# Reshaping a nanobody against a PilZ domain-containing protein

Target, a bacterial PilZ domain-containing protein: MSEPRLVPAPISISFSEADLDLENYEREFQSLSESDDDPIAQWLKLAKARGEASESDPVLLNLLVELHRKVDALEAFLKNETPKRVSLTTEEDIEGIGFEHFKLKQPALEVGKTYYGRIEMPVHPKRDVGVFFKAQSPTLAKFTRIHERDEKEWASYMTARERVLIRELREKKN

Starting nanobody, numbered sequentially like the target: QVQLVESGGGLVQAGGSLRLSCAASGSISSNSRHGWYRQAPGKQRELVAAISSFGTTYYADSVKGRFTLSRDNAKNTVYLQMNSLKPEDTAVYYCNVQDDGDYWGQGTQVTVSS

The predicted pose of the binder on its target:
Amino acid sequence: MSEPRLVPAPISISFSEADLDLENYEREFQSLSESDDDPIAQWLKLAKARGEASESDPVLLNLLVELHRKVDALEAFLKNETPKRVSLTTEEDIEGIGFEHFKLKQPALEVGKTYYGRIEMPVHPKRDVGVFFKAQSPTLAKFTRIHERDEKEWASYMTARERVLIRELREKKN
Amino acid sequence: QVQLVESGGGLVQAGGSLRLSCAASGSISSNSRHGWYRQAPGKQRELVAAISSFGTTYYADSVKGRFTLSRDNAKNTVYLQMNSLKPEDTAVYYCNVQDDGDYWGQGTQVTVSS
Repeated sequence: MSEPRLVPAPISISFSEADLDLENYEREFQSLSESDDDPIAQWLKLAKARGEASESDPVLLNLLVELHRKVDALEAFLKNETPKRVSLTTEEDIEGIGFEHFKLKQPALEVGKTYYGRIEMPVHPKRDVGVFFKAQSPTLAKFTRIHERDEKEWASYMTARERVLIRELREKKN
Repeated sequence: QVQLVESGGGLVQAGGSLRLSCAASGSISSNSRHGWYRQAPGKQRELVAAISSFGTTYYADSVKGRFTLSRDNAKNTVYLQMNSLKPEDTAVYYCNVQDDGDYWGQGTQVTVSS
């Protein structure tokens, strides 16, 4: 039986059967697509549209945006205003990832069932990605729903992991 | 069991166009990812263009605006329209399909002369 192409990735996923609390999983899934609505990034986008940032150094503007993001994160931490997440029943380590798949290190899935899951992507800044997926085997899952931005970030991450694997194989051979 | 057959390669002058086709025989899930890769002599195989099972398209930066990927699900065929070809596009082009497996064609040569 053929398998999709997978590369090792040091990440994990939390998940539950979708039917367990579908309404709240759908609500969280939708809210996670809105994480790109960073207020300072939106403000800068609007200022650029009005021509107010056109003469500024883009490197400096990006640094100021990143500084503002760090201050906002610190303020939220100090105010104890971290994002609320739905509780999920299971957390498992991922053995490998593909463009539209992941494989768990341990059997934890029932074939044919649909799940809601959350993956903390190891990008800067760290970000949660919500996914719906269907079990193809007790360890292998295929995404059934993922936001387009998250799909693109996932594909970029998978490609980056593939380059790391290839480099390690070359160095080991040398 | 899936077999992929590429066609449409050949020799073309810089600035010209070619259209690659990838026909699949056998049973392919409608929820499959289709892609085109290329490999120049002495270089690593690189992803050129892909369309995910969700319909999201990807193009390598080196080909954006020049290459267009399309899919005809009724014919189980994926096309890569290559316009404004450059000598650096010279490579063997491979069709790839992924669903519950990972399938590759034999490759078709594209040569762009200056």

All structures and outcomes here come from computer predictions, with nothing measured.

## CDR1, CDR2 and the CDR3 glycine

Q: Is the N31W+S52T mutant predicted to bind less or more avidly than the starting nanobody?

A: Far less avidly, and it cannot be placed reliably on the target. Beforehand, N31 in CDR1 grazes target E100 and K142, while S52 in CDR2 hydrogen-bonds to target E151. Either larger side chain could be responsible.

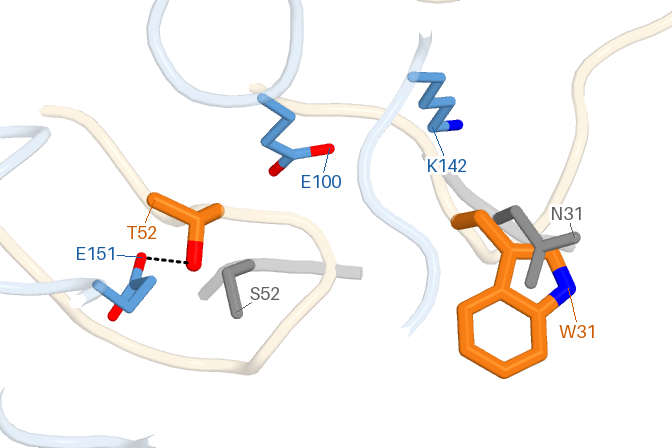
N31W+S52T near target E100, K142 and E151, with old side chains gray, new ones orange and target residues blue. Dashes in these pictures mark polar contacts in a single prediction; the text counts only contacts that most of the models share.

Q: What happens to predicted affinity with G101F?

A: It falls. G101 in CDR3 skims target S2, E3 and P4. Phenylalanine reaches target M1, but the binder's Y37 loses its hydrogen bond to target R5, and other packing on target R5 and R170 disappears. The ring may nudge the binder out of position.

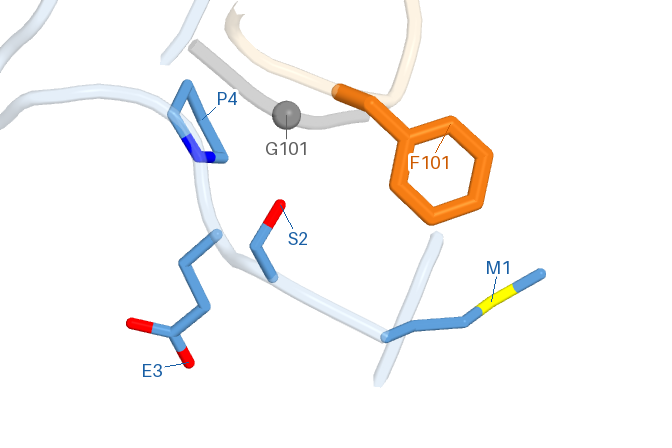
G101F beside target M1, S2, E3 and P4.

Q: How is modelled binding affected by N31E+H34K?

A: Positively, so this becomes the working design. Neither new CDR1 side chain touches the target steadily, so contacts explain neither the gain nor which substitution matters.

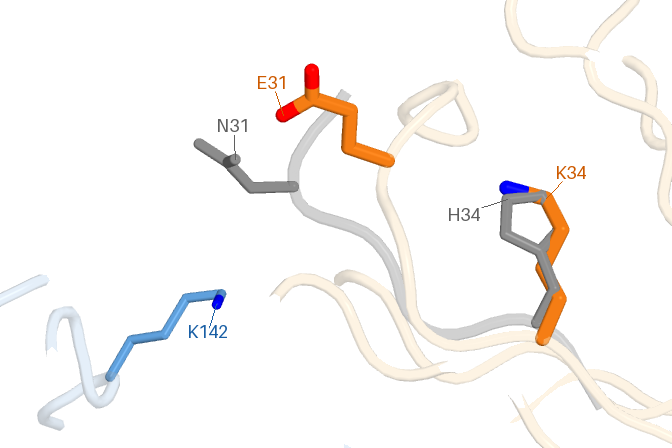
N31E+H34K with target K142.

Q: Consider S52T alone. Does it raise, lower or preserve predicted binding?

A: It lowers it sharply, leaving no dependable placement. Threonine keeps the hydroxyl that serine offers target E151, but its extra methyl group apparently fits poorly in these surroundings.

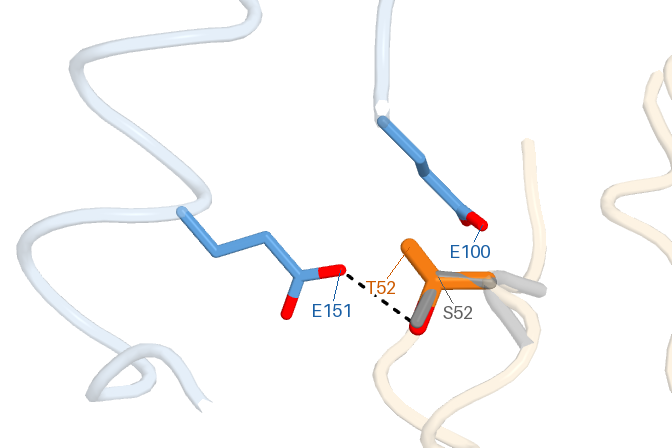
S52T near target E100 and E151.

Q: Is G101W expected to make the binder stick better?

A: No, worse. Tryptophan lies against target M1, S2 and E3, and new hydrogen bonds form nearby. However, the binder's D100 loses its backbone hydrogen bond to target E3, and its D102 stops packing against target R5. New contacts need not repay lost ones.

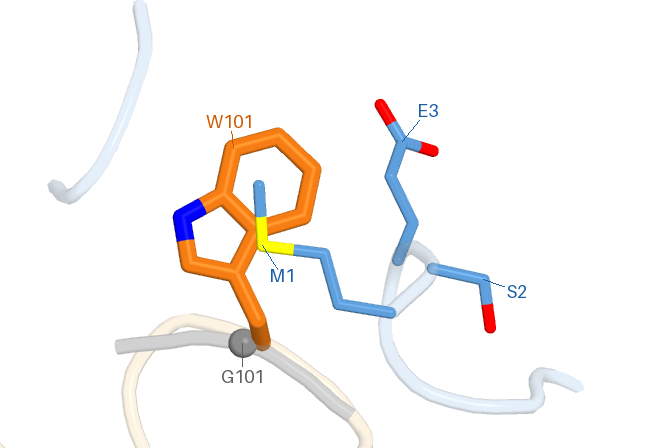
G101W with target M1, S2 and E3, the old binder overlaid on the new pose.

Q: Should R33Y bind less or more avidly than the working design?

A: Less avidly, by prediction. Both CDR1 side chains rest against target F99, but with tyrosine the binder's T56 leaves target E148 and its D100 loses the backbone bond to target E3. The cost seems to lie in these distant shifts.

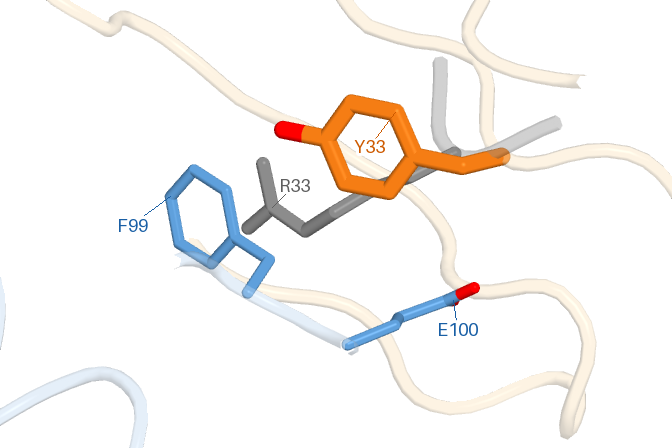
R33Y beside target F99 and E100.

Q: What does G101N do to computed affinity?

A: Affinity falls. Asparagine adds a hydrogen bond to target S2, but those from binder D100 to target E3 and binder S53 to target K142 vanish. With aromatic and polar replacements both faring worse, this spot probably needs glycine's small size or backbone freedom.

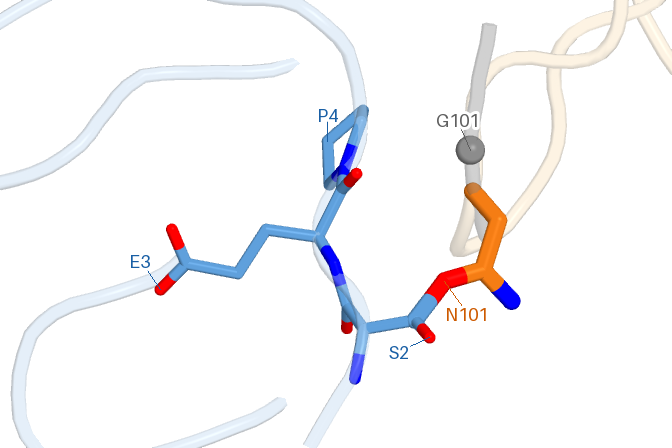
G101N beside target S2, E3 and P4.

## CDR2 and the surface around target F99

Q: How does predicted binding respond to F54L?

A: Positively, and the working design takes it on. Phenylalanine in CDR2 contacts target E100, F143, T144, I146 and E151, whereas leucine keeps mainly T144. The binder's S53 loses its bond to target K142, but framework L47 now meets target F99. A smaller hydrophobic residue may let the binder settle better.

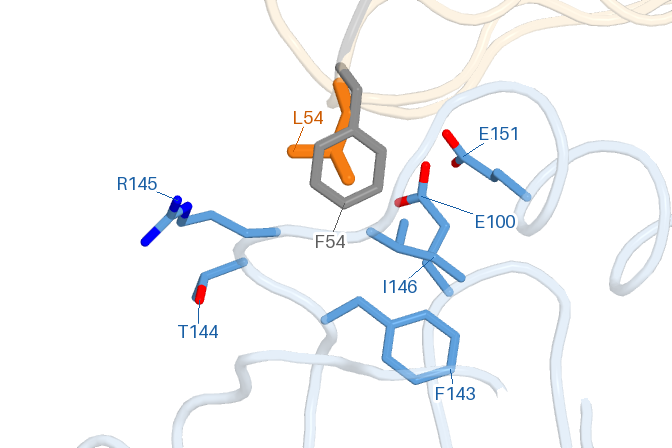
F54L among target E100, F143, T144, R145, I146 and E151.

Q: Consider S52T+Y58L. Is binding predicted to rise, fall or hold?

A: It falls steeply, with no trustworthy arrangement of the complex. In the working design, S52 bonds to target E151 and Y58, also in CDR2, leans on target A155. S52T has already done similar damage alone, so this says little about leucine.

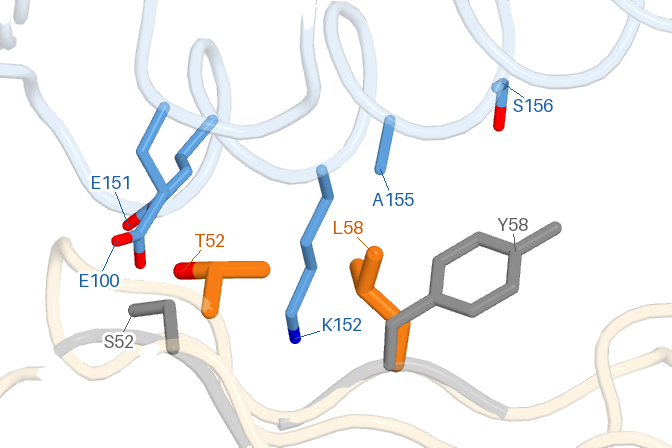
S52T+Y58L overlaid on the earlier pose, near target E100, E151, K152, A155 and S156.

Q: Does R33F+S52T+Y58L make the binder stick better in the prediction?

A: Yes, and all three enter the working design. F33 keeps arginine's contacts with target F99 and E100. T52 retains the hydrogen bond to target E151 and also nestles against it and target E100. L58 extends beyond target A155 to F99 and K152.

Only R33F separates this mutant from the previous one, so it turns the outcome around in this combination. Perhaps F33 and L58 form a hydrophobic patch around target F99 that seats CDR2 with room for threonine.

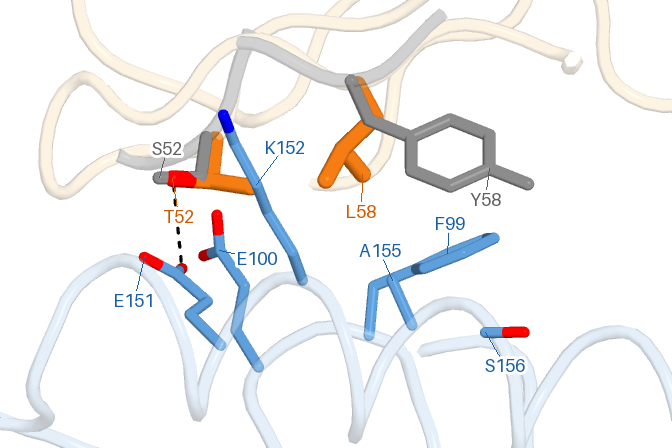
S52T and Y58L with target F99, E100, E151, K152, A155 and S156.

Q: Is F33Y+T56D+L58W predicted to bind less or more avidly?

A: Far less avidly, and its position becomes uncertain. T56 in CDR2 normally touches target E148, E151 and K152 and hydrogen-bonds to E151, so aspartate could be repelled by the glutamates. Y33 and W58 might also crowd target F99. The three effects cannot be separated.

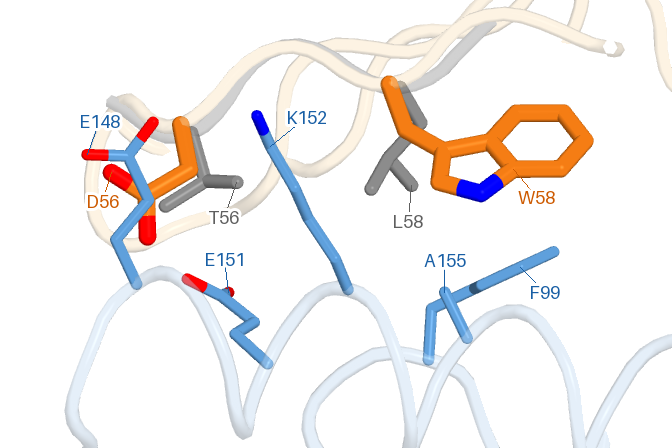
T56D and L58W overlaid on the earlier pose, near target F99, E148, E151, K152 and A155.

## CDR3 and CDR2 against the target's charged residues

Q: What happens to modelled affinity when Q98D is introduced?

A: It falls. Q98 in CDR3 brushes target P4, R5 and F99. The shorter aspartate makes no lasting contact, and the binder's D102 loses its packing against target R5. Glutamine may help hold the loop in place.

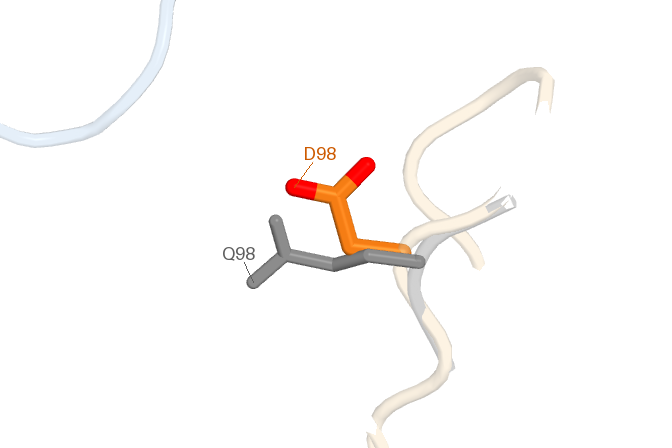
Q98D, with the old binder overlaid on the new pose and no target residue near enough to draw.

Q: How is predicted binding affected by L58T+N96I+D102R?

A: Very negatively, with no convincing fit. D102 in CDR3 has a salt bridge to target R5, which N96 also grazes, and arginine would turn that attraction into repulsion. Threonine also offers target F99 less hydrophobic surface than L58. Both explanations are plausible, but neither is isolated.

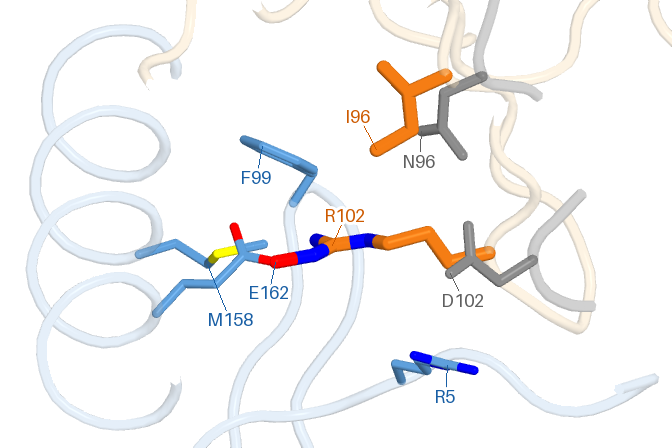
N96I and D102R with target R5, F99, M158 and E162.

Q: Consider T52Y+T57S+D100S. Does it raise, lower or preserve computed binding?

A: It lowers it greatly, and no reliable complex emerges. T57 only skims target K152, and binder D100 bonds to target E3 through its backbone, which serine could also do. That makes bulky tyrosine the likeliest suspect, since T52 sits snugly against target E100 and E151.

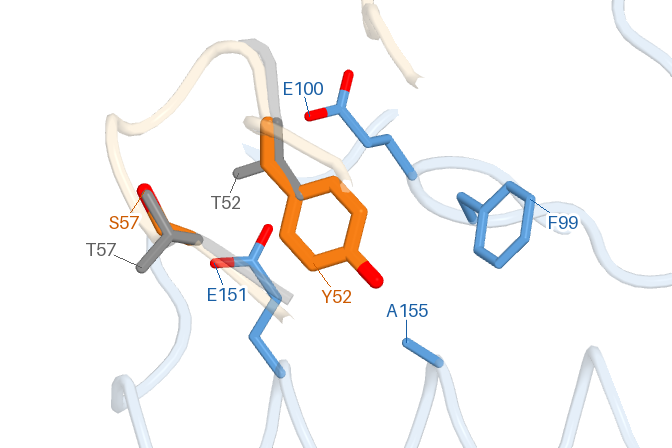
T52Y and T57S near target F99, E100, E151 and A155.

Q: Would F33I+S53D+D100E be expected to stick better?

A: No, much worse, with no clear docking position. S53 in CDR2 hydrogen-bonds to target E100, so aspartate would set acid against acid. The mutant also removes the F33 ring beside target F99 and lengthens the binder residue paired with target E3. Any of these could contribute.

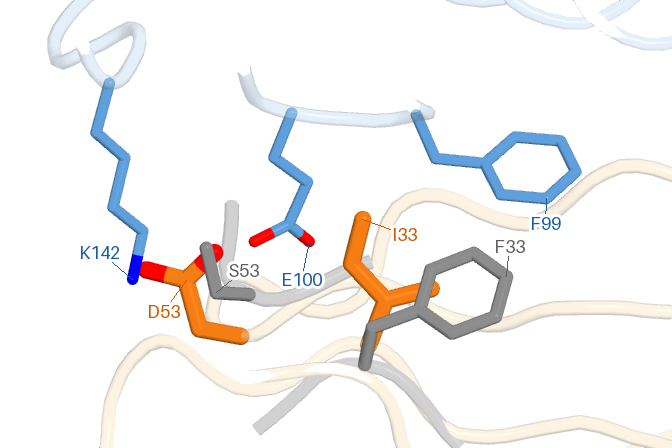
F33I and S53D overlaid on the earlier pose, near target F99, E100 and K142.

## What this target wants

The best design carries N31E+R33F+H34K+S52T+F54L+Y58L. It is predicted to bind far better than the start, with a confidently modelled interface.

Its sequence: QVQLVESGGGLVQAGGSLRLSCAASGSISSESFKGWYRQAPGKQRELVAAITSLGTTLYADSVKGRFTLSRDNAKNTVYLQMNSLKPEDTAVYYCNVQDDGDYWGQGTQVTVSS

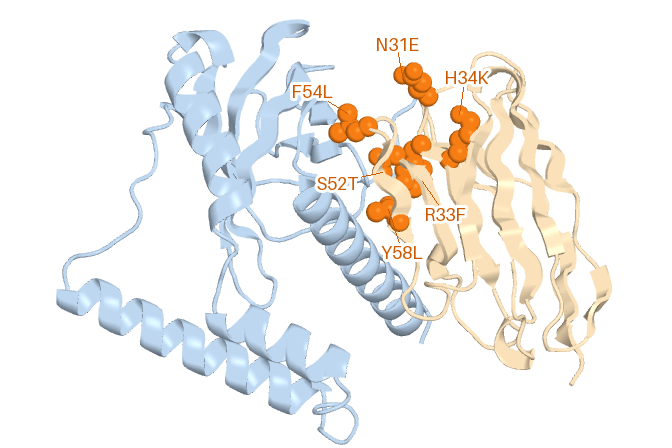
The final complex, target pale blue and binder pale orange, with changed side chains as orange spheres.

The predictions favor hydrophobic binder residues around target F99 (F33, L47 and L58), and leucine over phenylalanine at binder position 54, beside target T144. Target E100 and E151 suit small, neutral hydroxyl side chains at binder positions 52, 53 and 56, though T52 succeeds only alongside F33 and L58. The binder's E31 and K34 help as a pair, for unclear reasons.

Target R5 is held by the binder's acidic D102, hydrogen-bonding Y37 and aromatic W104. Binder D100 pairs its backbone with target E3, while framework Q44 rests against target I166 and R170.

The models argue against replacing binder G101 or putting aspartate at binder position 98. With less certainty, since these come from combined substitutions, they also disfavor acids at binder positions 53 and 56, a bulky ring at 52 and positive charge facing target R5.